Antibody replacements against a DUF982 domain-containing protein

The target is a DUF982 domain-containing protein, whose residues appear here without a prefix: MADKRFATPLYVADGPRMIREIACLEDAIDFLETLREPVNGTVHDTALKACYRAASGLLAIEHGRRAFESFAMMSRLLEDVPPQPWKIPQEAGAGGGAAA

The starting antibody Fv, with heavy (H:) and light (L:) chains each numbered sequentially: VH: QVQLQQSDAELVKPGASVKISCKASGYDFTLLSMHWAKQKPEQGLEWIGYINPYRGETKYNEKFKGKATLTADKSSSTAYMQLNSLTSEDSAVYFCKRYFLDHWGQGTTLTVSS VL: DIQMTQSPASLSVSVGETVTITCRASENINNFLAWYQQKQGKSPQLLVYAASLLEDGVPSRFSGSGSGTQYSLKINSLQSEDFGSYYCQHTYSFPFTFGGGTRLEIK

All structures and effects on binding are computational judgments from a model of the interface, not measurements.

Trial 1. What does H:L101P, in CDR-H3, do to the starting design?

Prediction: Binding is far weaker. The leucine only grazes K49, and the variant cannot be placed reliably on the target. Proline restricts the backbone and may disturb the loop in this setting, but the contacts offer no explanation. The starting design remains the running best.

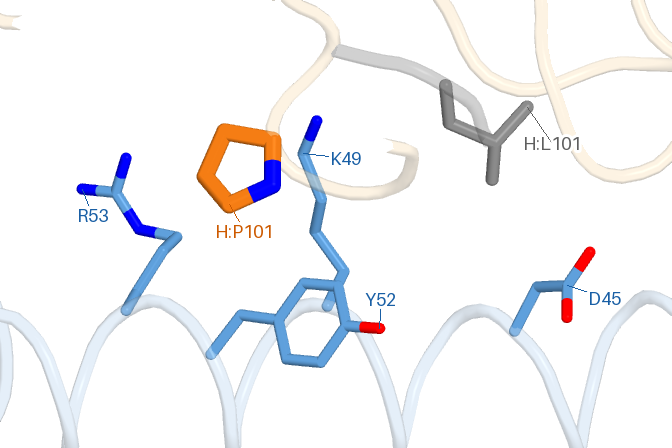
H:L101P overlaid on the earlier pose near K49 and Y52, with the old side chain gray, the new one orange and target residues blue. Only one of the repeated predictions is pictured each time, with dashes for its possible hydrogen bonds; the text counts only contacts that most of the models share.

Trial 2. How do H:L31K, L:N31S and L:Y49E fare together?

Prediction: They underperform badly in silico and are dropped. Originally, H:L31 in CDR-H1 rests against E26 and A55, L:N31 in CDR-L1 hydrogen-bonds to T42, and framework residue L:Y49 lies against K49. The new lysine and glutamate might seem to complement E26 and K49, yet no dependable pose emerges. No single replacement can be blamed.

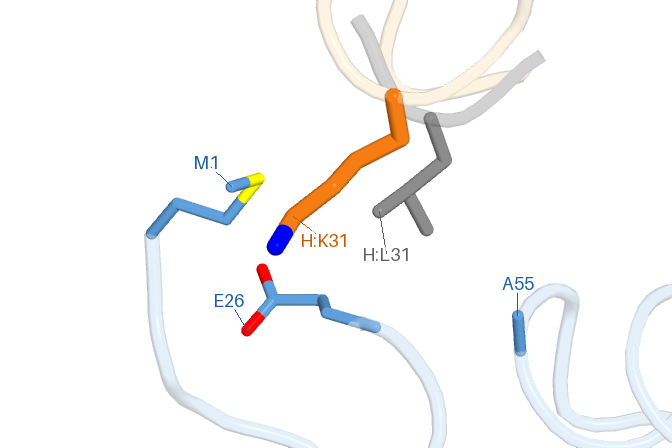
H:L31K overlaid on the earlier pose near M1, E26 and A55.

Trial 3. What follows from combining H:Y54W, L:A50N and L:Y92K?

Prediction: Affinity is expected to fall sharply, so none is kept. Beforehand, H:Y54 in CDR-H2 brushes M1, L:A50 in CDR-L2 sits against T42, and L:Y92 in CDR-L3 contacts E37. The variant's placement is too uncertain to show which replacement does the harm.

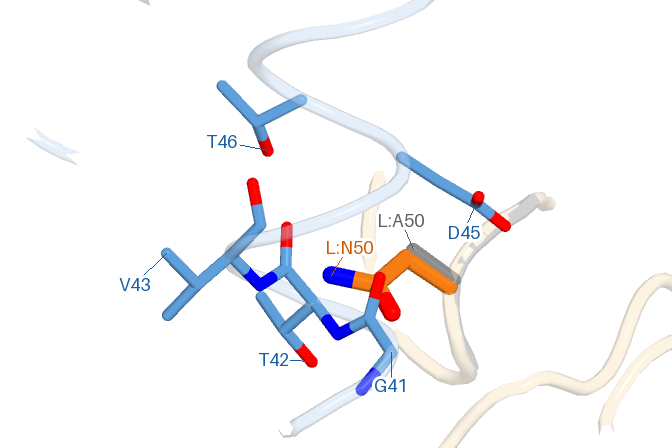
L:A50N overlaid on the earlier pose near T42, D45 and T46.

Trial 4. What is the effect of H:L31H alone?

Prediction: The variant binds more tightly in the model and becomes the running best. Histidine keeps the leucine's packing on E26 and A55, reaches K4 and hydrogen-bonds to E26. A ring that can both pack and hydrogen-bond plausibly suits this partly polar patch, even though H:Y99 loses its hydrogen bond to R36.

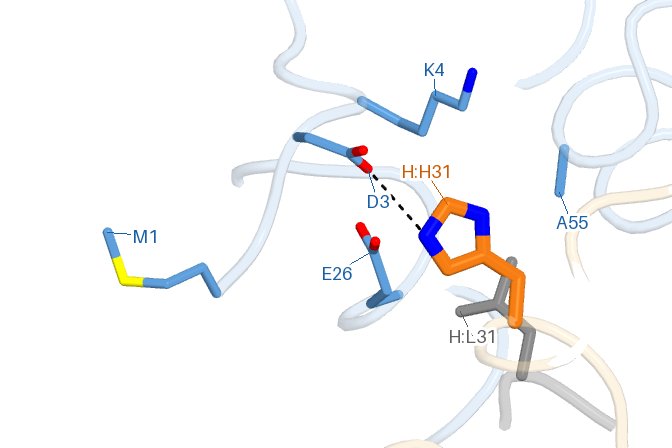
H:L31H with K4, E26 and A55.

Trial 5. How does H:Y54R compare with the running best?

Prediction: It outperforms it in silico and is carried forward. The tyrosine lies against M1 and E26. Arginine keeps the E26 contact and forms salt bridges with D3, D27 and D30, so its positive charge seems well matched to this acidic cluster. An unfavorable approach of H:E57 to D30 also disappears, although H:H31 leaves K4 and H:F100 loses a backbone hydrogen bond to K49.

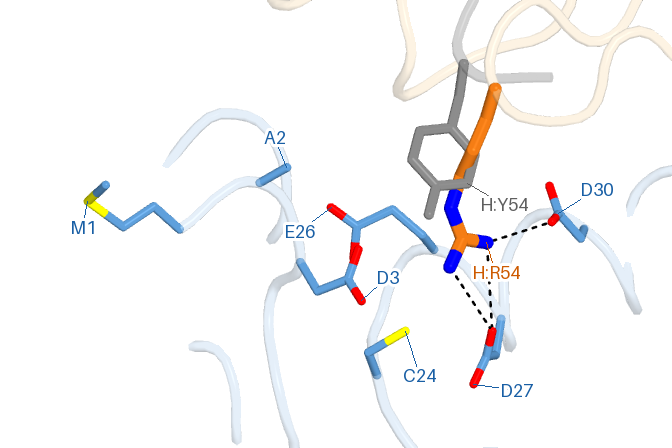
H:Y54R with D3, E26, D27 and D30.

Trial 6. What happens with L:N30W, in CDR-L1?

Prediction: Binding is weaker, and the asparagine stays. Both residues make the same backbone-to-backbone hydrogen bond with G41, and the large indole ring finds no new partner. The contacts do not account for the decline.

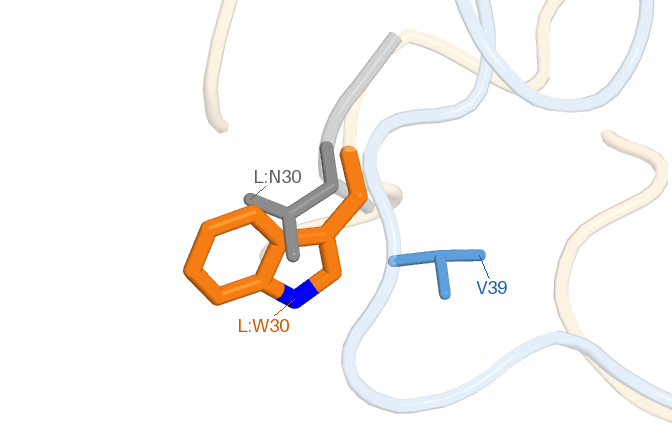
L:N30W beside V39.

Trial 7. What does L:F32N do in the same loop?

Prediction: It is expected to enhance affinity and joins the running best. Phenylalanine lies across V39, N40, G41 and H44, whereas asparagine nestles against P38 and hydrogen-bonds to its backbone. L:N30 gains packing on V39 and L:Y92 a backbone hydrogen bond with E37, while L:N31 loses its bond to T42. A smaller polar side chain may let the light chain settle against this target loop's exposed backbone.

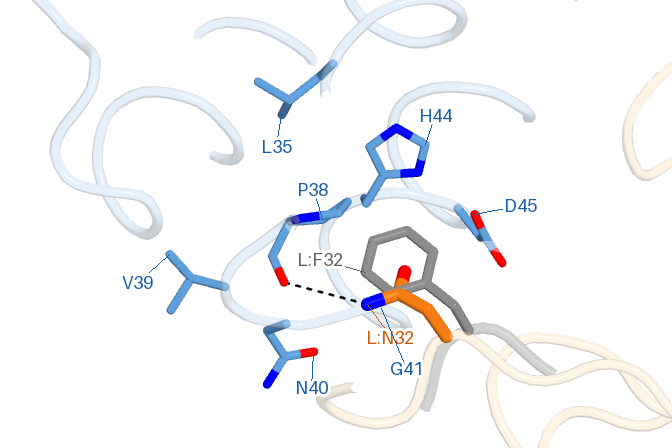
L:F32N with P38, V39, N40, G41 and H44.

Trial 8. How does H:R55F, in CDR-H2, fare?

Prediction: The variant binds much more weakly in the model and is set aside. The arginine forms a salt bridge with D30, which phenylalanine cannot supply. Losing positive charge beside the acidic surface is a likely cause, though without a trustworthy pose this remains an inference.

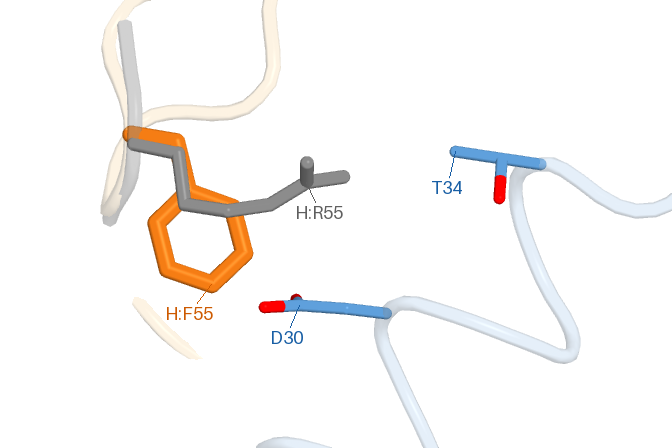
H:R55F overlaid on the earlier pose near D30 and T34.

Trial 9. What comes of H:D28Y, H:Y99D and L:S93A together?

Prediction: Binding is far weaker, leaving the running best unchanged. In CDR-H1, H:Y28 reaches M1, A2 and K4, where the aspartate had no stable contact. In CDR-L3, L:A93 gives up the serine's faint contact with R36 and E37. In CDR-H3, H:Y99 packs against E33 and L48, whereas H:D99 hydrogen-bonds to Y52 but brings negative charge close to E33. H:H31 and H:R98 also lose hold of Y52. Charge repulsion is a reasonable suspect, but it is not tested alone.

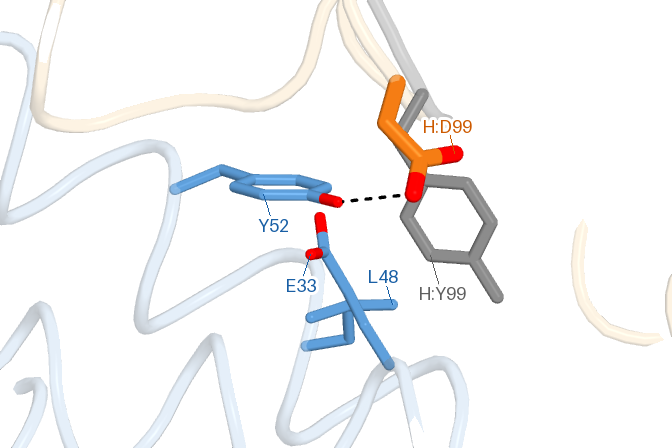
H:Y99D with E33, L48 and Y52, the old binder overlaid on the new pose.

Trial 10. What does L:Y92E do?

Prediction: It is expected to reduce affinity greatly and is discarded. The tyrosine rests on E37 and P38 and shares a backbone hydrogen bond with E37, while glutamate makes no lasting contact. L:N30 and L:N32 also lose packing on V39 and P38. The ring probably helps seat this loop, and an acid is a poor neighbor for E37.

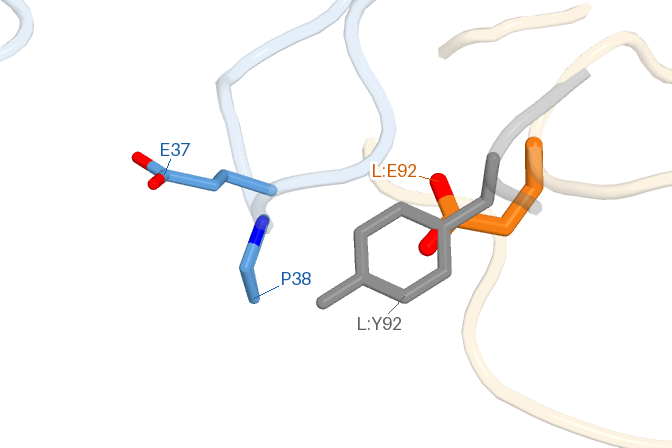
L:Y92E with E37 and P38.

Trial 11. How does L:L53N, in CDR-L2, compare?

Prediction: Binding is essentially unchanged, and the leucine is retained. It only skims T42 and T46, and asparagine has no stable contact. L:N30 and L:N32 trade packing on V39 and P38 for hydrogen bonds to N40 and the V39 backbone, and H:L101 leaves Y52. These shifts may roughly cancel at what looks like a peripheral position.

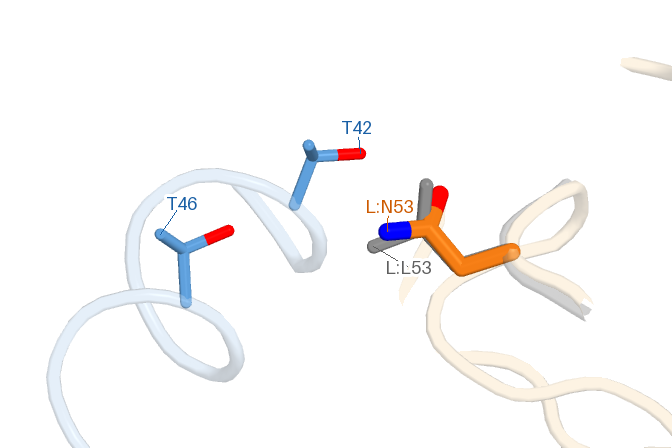
L:L53N with T42 and T46.

Trial 12. What is the effect of L:F96H, in CDR-L3?

Prediction: It underperforms by a wide margin in silico and is not adopted. Phenylalanine lies against R36, while histidine has no persistent target contact. H:H31 and L:N32 gain hydrogen bonds to E26 and the G41 backbone, but H:H31 and H:R98 both lose Y52. The cost may come from this wider rearrangement more than from the R36 contact itself.

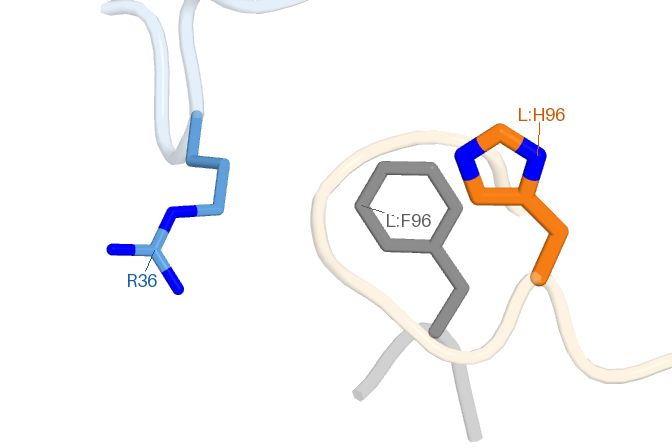
L:F96H beside R36.

Trial 13. What happens with H:R98Y, in CDR-H3?

Prediction: The variant binds more weakly in the model, so arginine stays. Its hydrogen bond to Y52 gives way to a glancing contact, and the pose moves. H:H31 leaves Y52 and A55, and the H:S33 backbone bonds to Y52 instead of E33. Arginine's reach and hydrogen bonding appear to help hold the heavy chain in position.

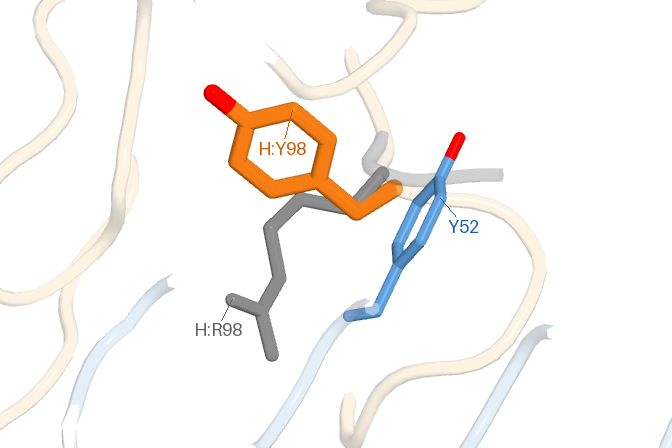
H:R98Y beside Y52, the old binder overlaid on the new pose.

Trial 14. How does H:S33K, in CDR-H1, fare?

Prediction: Affinity is expected to drop steeply, and serine is kept. Serine hydrogen-bonds to E33 through both backbone and side chain. Lysine forms salt bridges with D30 and E33, but the binder shifts, H:N52 loses its hydrogen bond to D30, and H:H31 leaves Y52 and A55. The longer side chain probably does not fit the earlier arrangement, however suitable its charge.

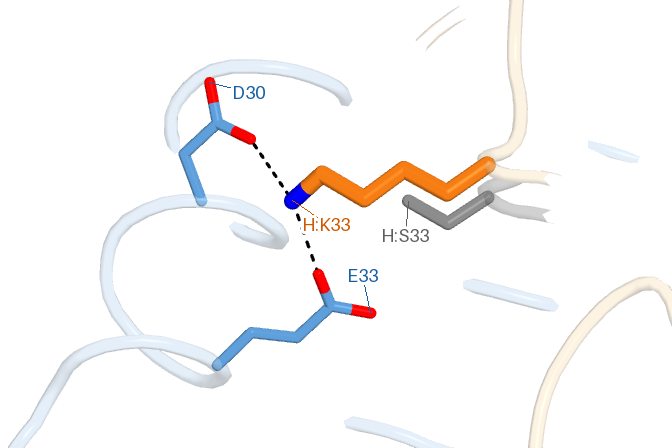
H:S33K with D30 and E33, the old binder overlaid on the new pose.

Trial 15. What do H:L101P, L:S52I and L:F96R do together?

Prediction: They outperform the running best in silico and are all kept. H:P101 packs on Y52, as the leucine now does. In CDR-L2, L:I52 grazes T42 where serine had no stable contact, and L:R96 exchanges packing on R36 for a light touch on E33. K49 gains a salt bridge with L:D56 but loses one with L:E55, along with its packing against L:Y49. These contacts do not clearly explain the gain, and no replacement can take sole credit. The same proline underperforms badly in trial 1, so its effect evidently depends on the surrounding sequence.

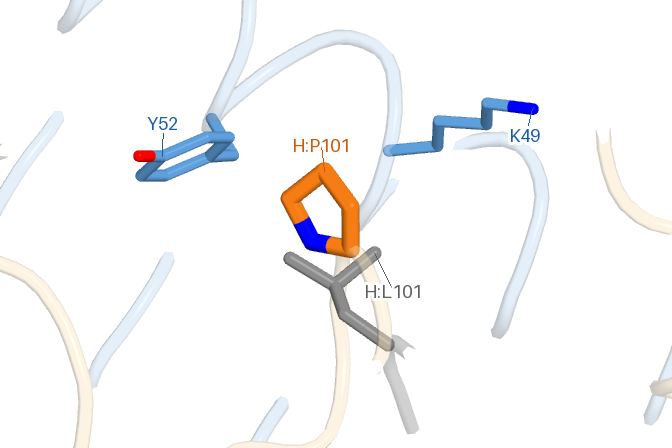
H:L101P with K49 and Y52.

The best design overall carries H:L31H, H:Y54R, H:L101P, L:F32N, L:S52I and L:F96R. It has a confidently modelled interface and is predicted to bind far more tightly than the start.

Its sequence is: VH: QVQLQQSDAELVKPGASVKISCKASGYDFTHLSMHWAKQKPEQGLEWIGYINPRRGETKYNEKFKGKATLTADKSSSTAYMQLNSLTSEDSAVYFCKRYFPDHWGQGTTLTVSS VL: DIQMTQSPASLSVSVGETVTITCRASENINNNLAWYQQKQGKSPQLLVYAAILLEDGVPSRFSGSGSGTQYSLKINSLQSEDFGSYYCQHTYSFPRTFGGGTRLEIK

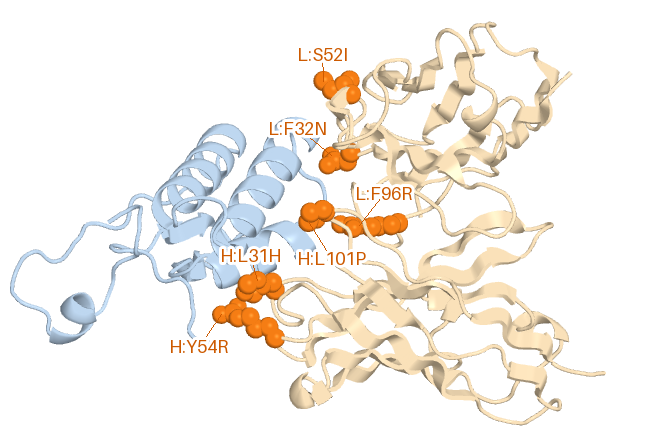
The final complex, with the target pale blue, the binder pale orange and side chains that differ from the start as orange spheres.

Against this target, the predictions favor arginine at H:54, facing D3, D27 and D30. They also favor keeping H:R55, although its D30 salt bridge is absent from the final model. E33 suits a small hydrogen-bonding residue at H:33. Y52 is held by a hydrogen bond from H:R98 and by packing from H:H31, H:L32 and H:P101, with H:F100 covering nearby D45 and L48.

On the light chain, the predictions favor compact polar asparagines at L:30 and L:32 along the loop from P38 to G41, and tyrosine at L:92 against E37 and P38. L:Y49 and L:D56 give K49 polar partners.

The predictions argue against acids near E33 or E37, large aromatics at L:30, L:32, H:55 or H:98, and histidine at L:96. Lysine at H:33 is also best avoided, since its new salt bridges come with a displaced binder and much weaker predicted binding.